The target is an RHS repeat domain-containing protein from Enterobacteriaceae.

Target sequence: MRADGGAETFRYDGEGKIALHTGAMGQTTRYRHGAFDLLREVEDAGGQRILCHYDGAARLTQLTRSGNQQWRLHYDAAGQMAGEEDWSGRRTVYIRDEQGRLAEKHRPDGSVWRYAR

Starting binder sequence: EDEDEDEDEDDKRLKLLQDLAKAIQVLAKKSKSKKGRKRREKYKKLLPKNFDKIFKYFNKDDD

The predicted pose of the binder on its target:
Amino acid sequence: MRADGGAETFRYDGEGKIALHTGAMGQTTRYRHGAFDLLREVEDAGGQRILCHYDGAARLTQLTRSGNQQWRLHYDAAGQMAGEEDWSGRRTVYIRDEQGRLAEKHRPDGSVWRYAR
Amino acid sequence: EDEDEDEDEDDKRLKLLQDLAKAIQVLAKKSKSKKGRKRREKYKKLLPKNFDKIFKYFNKDDD
Repeated sequence: MRADGGAETFRYDGEGKIALHTGAMGQTTRYRHGAFDLLREVEDAGGQRILCHYDGAARLTQLTRSGNQQWRLHYDAAGQMAGEEDWSGRRTVYIRDEQGRLAEKHRPDGSVWRYAR
Repeated sequence: EDEDEDEDEDDKRLKLLQDLAKAIQVLAKKSKSKKGRKRREKYKKLLPKNFDKIFKYFNKDDD
């Protein structure tokens, strides 16, 4: 088996939840879990942290990074991800057909992309 | 087709976020069935890879 400059490793806690990931370049990412075993926080090798937020159905609704910046995720009535707001509050809206396939994307600049089937 | 590059990034981001949200939910459910345990084992390996991409992608948005 050829060595490619380093081994990727994964560490898990006693309940099987990911606690540490070390990439091939030796960079480590730390994972912290909270209530109901939902992932609460991820910290990369540079010390940047992302906090994960959930609604009452345990769906991921927001990522928060330093400086109180938030990336928000919105879901449609079928429970599929239907929109996001980036760190600057710019919105992208995703519209699906009755089969749940992406049909349109409305970008922050007002442009609309229509998916081919 | 330069527009496809922006579309590809948005589509990749959406898929990444959907995959992340799904993995978190699967890993949070503690079904004791054999199928449930195998499903969690699959997603345990995927979660760190998703976050490697998340950090990489979100750092590109620091502009």

All structures and binding effects here are computed predictions, not experimental findings.

## Trial 1

The binder's E7 hydrogen-bonds to target K105 and W113, its L20 touches target L60, and its F58 rests against target L63, W71 and W87. Which way does binding move with E7->K, L20->Q and F58->L?

Predicted binding deteriorates sharply, and no reliable pose emerges. Weakened hydrophobic contacts or repulsion from target K105 could be responsible. The start remains the running best.

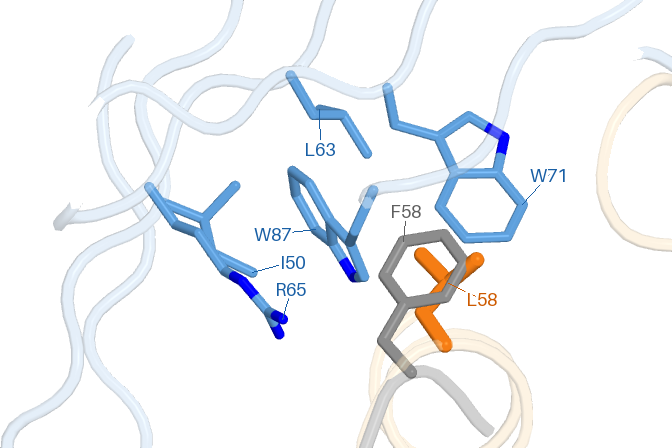
F58->L near target L63, W71 and W87, with the old side chain gray, the new orange and target residues blue. Here and below, any dashes link polar atoms that lie close in one sampled model; the text follows the consensus of the predictions, so the two can differ.

## Trial 2

Binder Q18 hydrogen-bonds to target R96, while binder F55 lies across a target patch including V42 and I50. How do Q18->R and F55->Y alter recognition?

Modelled recognition becomes far worse, leaving the binder's placement uncertain. Arginine may repel target R96, or tyrosine's hydroxyl may fit poorly.

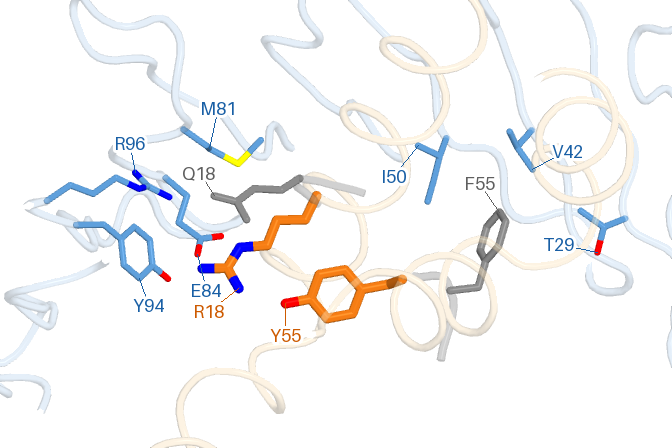
F55->Y and Q18->R, laid onto the earlier pose, near target V42, I50 and R96.

## Trial 3

Binder E7 contacts target K105 and W113, binder K44 leans on target Y12, and binder D52 grazes target H21. Are E7->N, K44->R and D52->L tolerated without loss of affinity?

Yes, predicted affinity is about unchanged, though a tie does not replace the running best. N7 hydrogen-bonds to target K105, W113 and Y115, R44 reaches the backbone of target G16, and L52 settles against target H21.

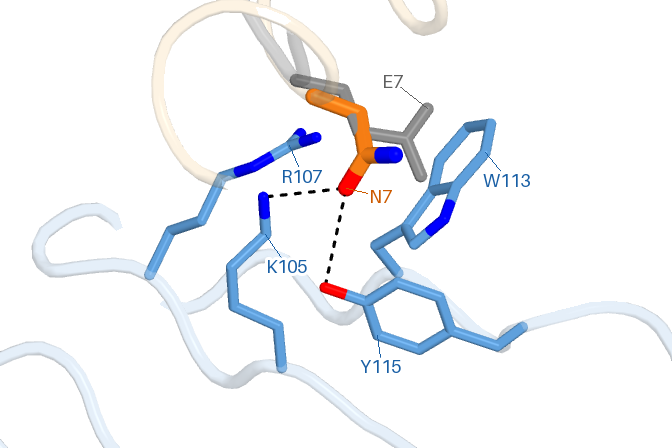
E7->N near target K105, W113 and Y115.

## Trial 4

Binder E3 has no lasting contact, D10 forms salt bridges with target K105 and R107, and L20 meets target L60. Would E3->D, D10->H and L20->P disrupt binding?

Yes, severe disruption is predicted, with no dependable pose. Histidine gives up a complementary charge and proline probably distorts the first helix; either could explain it.

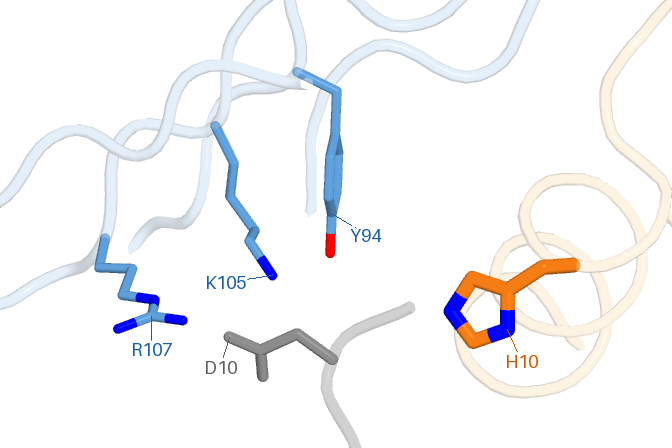
D10->H, laid onto the earlier pose, near target Y94, K105 and R107.

## Trial 5

Binder L17 sits against target L73 and M81, K44 against target Y12, and L47 brushes target I18, Y31 and L39. In which direction do L17->V, K44->R and L47->Y shift binding?

Computed binding falls steeply, and the pose is unresolved. Since K44->R appeared harmless earlier, suspicion falls on valine, a weak helix former, or the bulky tyrosine.

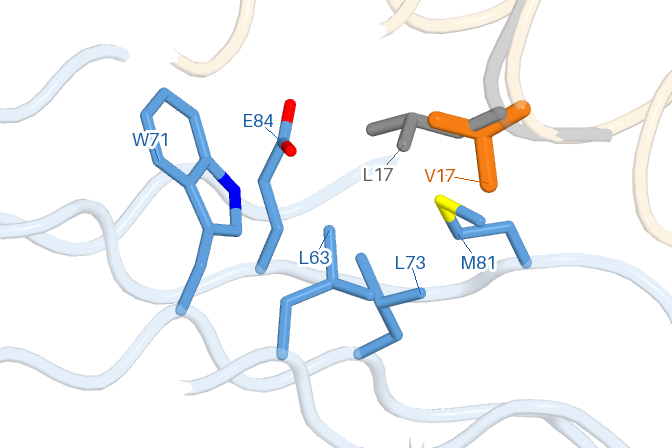
L17->V near target W71, L73 and M81.

## Trial 6

Binder R13 lies on target W71 and pairs with target E84; E7 and K44 contact target K105 and Y12, respectively. What do E7->K, R13->G and K44->R do to recognition?

Recognition is predicted to worsen. G13 makes no stable contact, K7 touches target W113 and Y115 without hydrogen bonds, and R44 again bonds to target G16. The lost salt bridge and glycine's flexibility are plausible causes, although K7 may contribute.

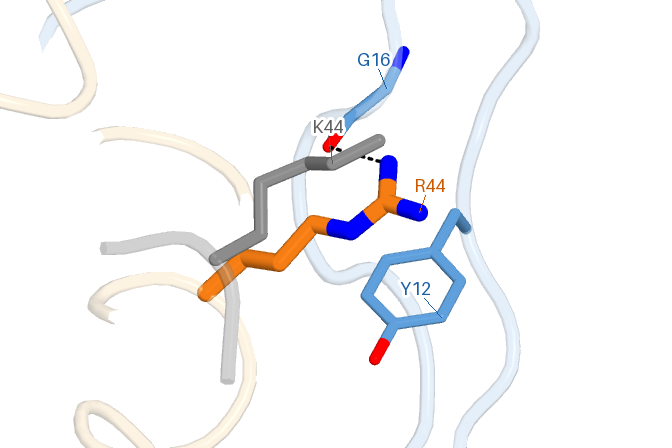
K44->R near target Y12 and G16.

## Trial 7

Binder D10 pairs with target K105 and R107, L17 touches target L73 and M81, and Q18 bonds to target R96. Can D10->E, L17->F and Q18->E be made without losing affinity?

Yes, expected affinity stays level. E10 keeps the salt bridges, F17 also reaches target L63 and W71, and E18 forms a salt bridge with target R96. The extra contacts bring no evident gain, so the start is retained.

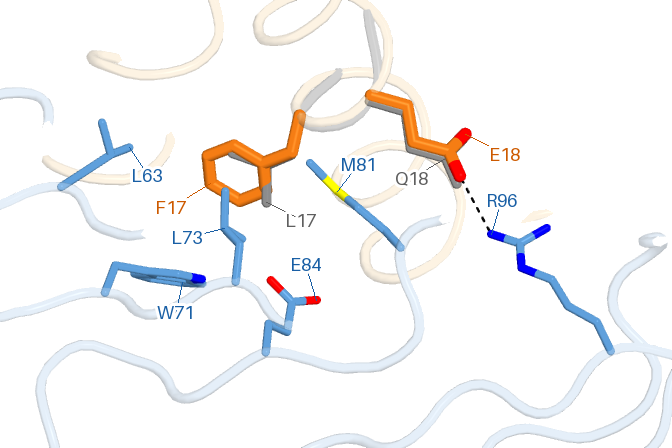
L17->F and Q18->E near target W71, L73, M81 and R96.

## Trial 8

Binder K30 forms salt bridges with target E15 and D37, while binder D61 has no regular partner. Would K30->N and D61->E disturb binding?

No, modelled binding looks undisturbed, and neither is kept. N30 only skims target D37, while E61 touches target W87 near the like-charged target D86. The loop's salt bridges seem dispensable.

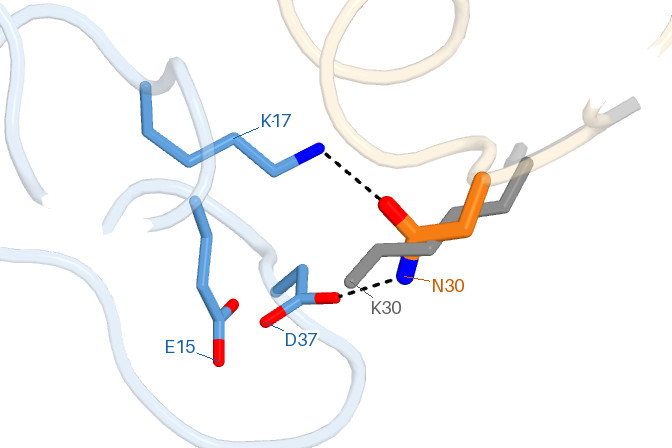
K30->N near target E15, K17 and D37.

## Trial 9

In the binder's second helix, K44 touches target Y12, P48 meets target F10, H21 and Y31, and Y57 grazes target W71. Which way does binding go with K44->E, P48->V and Y57->I?

Predicted binding improves, making this the running best. E44 hydrogen-bonds to target Y12, V48 retains target H21 and Y31, and I57 nestles against target W71 and W87. Removing proline may also steady the helix, but the contributions cannot be separated.

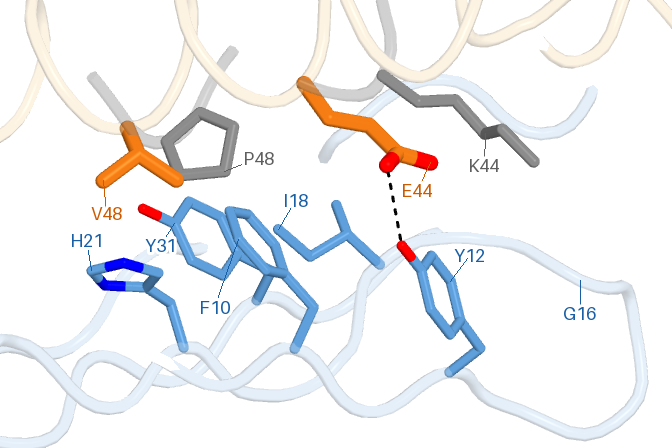
P48->V and K44->E near target F10, Y12, H21 and Y31.

## Trial 10

Binder E41 has no steady partner, F55 covers target V42, E43, D44, Q48 and I50, and D61 brushes target W87. How do E41->K, F55->M and D61->A affect recognition?

Computed recognition is essentially unchanged, so the running best stands. K41 hydrogen-bonds to target Y12, A61 touches target W71, and M55 loses target V42 and E43. Gains and losses may cancel.

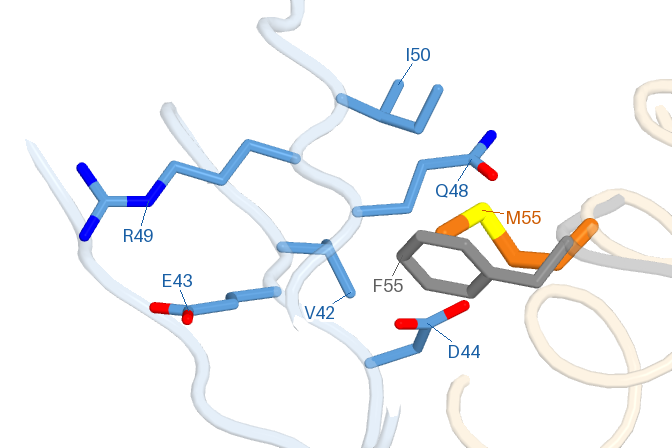
F55->M near target V42, D44, Q48 and I50.

## Trial 11

Binder D8 makes no persistent contact, and L27 has a backbone hydrogen bond with target K17. Does affinity withstand D8->Q and L27->Y?

Yes, predicted affinity holds about steady, and neither is adopted. Q8 stays unengaged, while Y27 adds contacts with target K17, I18 and H33. Contacts lost elsewhere may offset these.

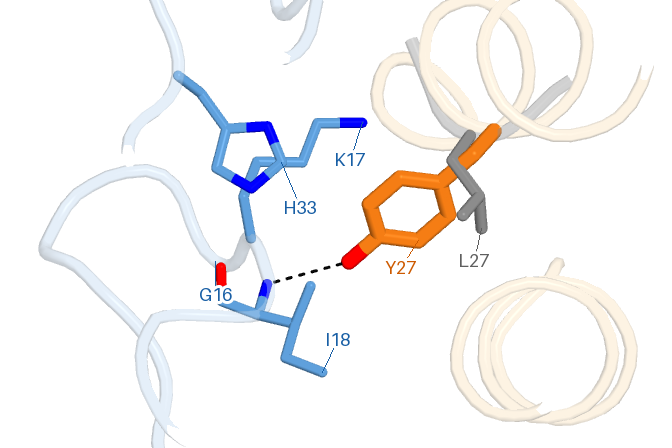
L27->Y near target K17, I18 and H33.

## Trial 12

Binder Q25 hydrogen-bonds to the backbone of target A58, A28 fits against target D37 and L38, and E41 is unengaged. Would Q25->P, A28->N and E41->Q disrupt binding?

Yes, binding is predicted to weaken. P25 and Q41 hold no contacts, and N28 loses target L38 while making a backbone hydrogen bond with target K17. Proline probably unsettles the first helix, and asparagine may be too large.

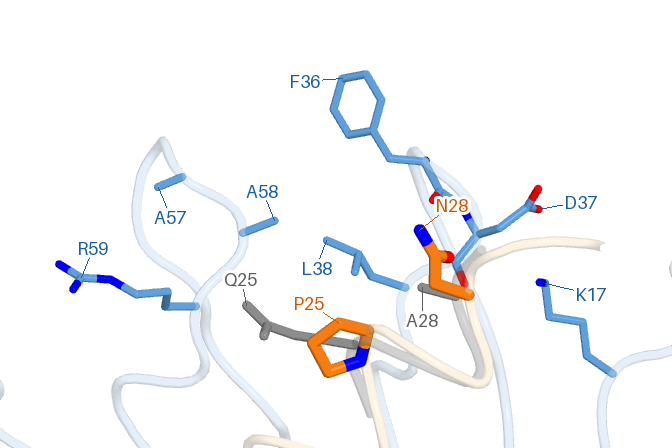
A28->N and Q25->P near target D37, L38 and A58.

## Trial 13

Binder L17 now touches target W71, L73 and M81, and F58 touches target I50, R65 and W87. In which direction, if any, do L17->A and F58->M move binding?

Modelled binding shows no clear shift, and the running best stays. Both new residues keep those neighbours, although a backbone hydrogen bond to target R65 disappears. These sites seem to accept other nonpolar side chains.

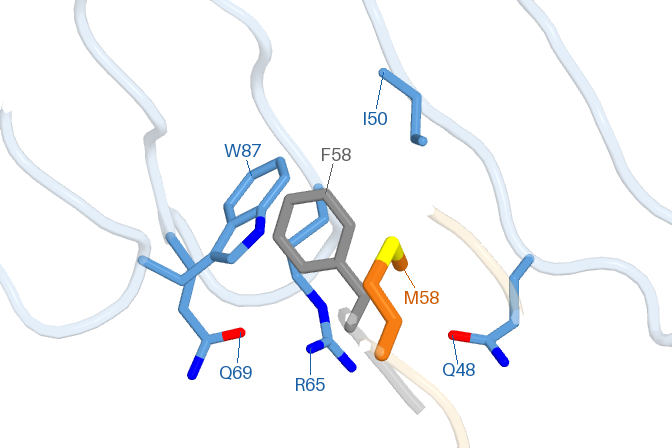
F58->M near target I50, R65 and W87.

## Trial 14

Binder D2 has no fixed partner, while F58 lies against target I50, R65 and W87. How does recognition respond to D2->F and F58->L?

Predicted recognition is much the same, and neither carries forward. F2 finds no partner, and L58 preserves phenylalanine's contacts. This points toward E7->K or L20->Q as the trouble in trial 1, though the surrounding sequence differs.

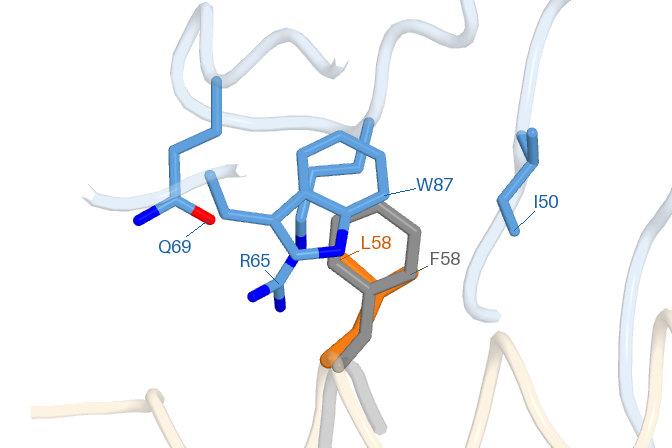
F58->L near target I50, R65 and W87.

## Trial 15

Binder E41 remains unengaged, and I54 rests on target I50, L63 and W71. Are E41->K and I54->V tolerated without loss of affinity?

Yes, and predicted affinity even improves, giving a new running best. K41 hydrogen-bonds to target Y12, V54 keeps isoleucine's neighbours, and binder N59 gains a hydrogen bond to target R65. The smaller valine may let the helix settle. E41->K brought no net gain in trial 10, and neither substitution is tested alone.

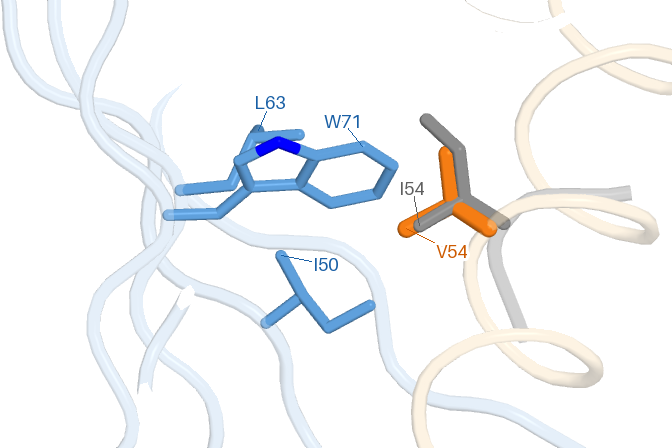
I54->V near target I50, L63 and W71.

## Trial 16

Binder Q18 contacts target M81 and R96, and F51 sits on target L39, V42 and L63. Would Q18->E and F51->M upset binding?

No, computed binding looks undisturbed, leaving the running best in place. E18 forms a salt bridge with target R96 but leaves target M81. M51 meets target Y31, V42 and I50, apparently an even hydrophobic trade.

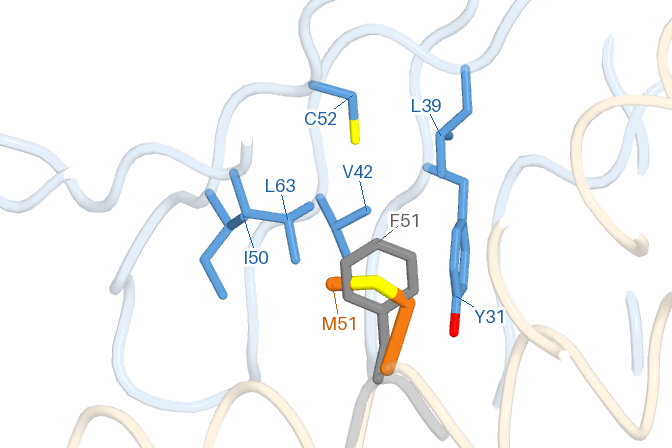
F51->M near target Y31, L39, V42 and I50.

## Trial 17

Binder Q18 hydrogen-bonds to target R96, and D52 skims target T29. Where do Q18->E and D52->K take binding?

Predicted binding moves neither way appreciably. E18 again pairs with target R96, and K52 only grazes target H21. The salt bridge may be worth little more than the hydrogen bond it replaces.

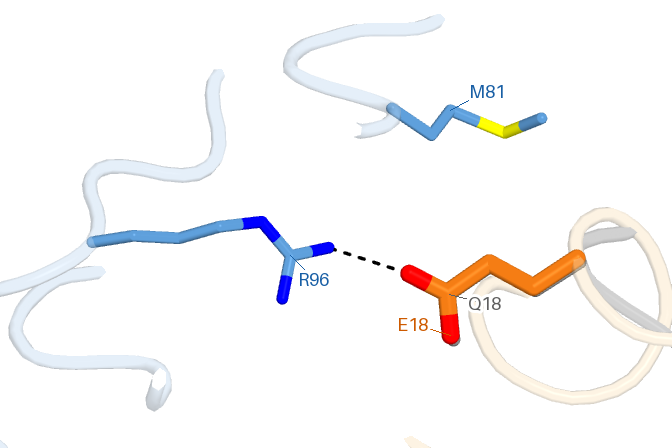
Q18->E near target M81 and R96.

## What the target wants

The overall best comes from trial 15 and carries E41->K, K44->E, P48->V, I54->V and Y57->I. It is predicted to bind far better than the start.

Final sequence: EDEDEDEDEDDKRLKLLQDLAKAIQVLAKKSKSKKGRKRRKKYEKLLVKNFDKVFKIFNKDDD

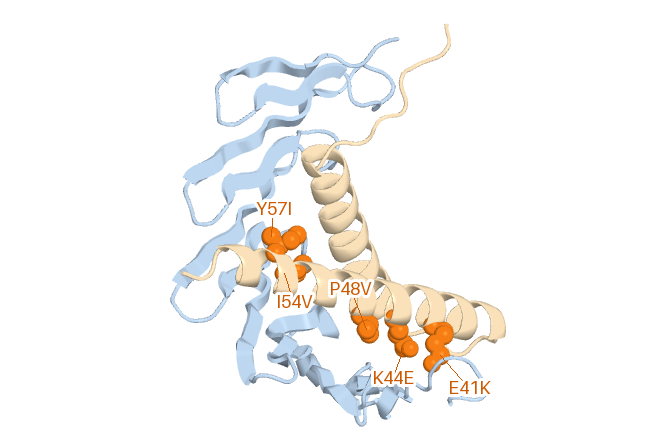
The final complex, with the target pale blue, the binder pale orange and substituted side chains as orange spheres.

The predictions favor a nonpolar face on two helices, laid across the target's strands. Both gains come from grouped substitutions in the binder's second helix. There, V48 meets target H21 and Y31, while F51, V54, F55, I57 and F58 cover the surface around target V42, I50, L63, W71 and W87. Binder K41 and E44 supply hydrogen bonds to target Y12. Methionine appears acceptable at binder positions 51, 55 and 58.

On the first helix, the favored design keeps nonpolar L14, L17, A21 and I24 against the stretch from target M81 to L60. It also matches charges, with acids at binder positions 10 and 11 facing target K105, and binder R13 facing target E84. Binder position 17 accepts both alanine and phenylalanine, so size alone seems unimportant there.

The predictions argue against proline or glycine within the first helix, a polar replacement for binder L20, and positive charges at binder positions 7 and 18, beside target K105 and R96. D10->H, L17->V, A28->N, L47->Y and F55->Y also warrant caution. Each warning is an inference from substitutions made together.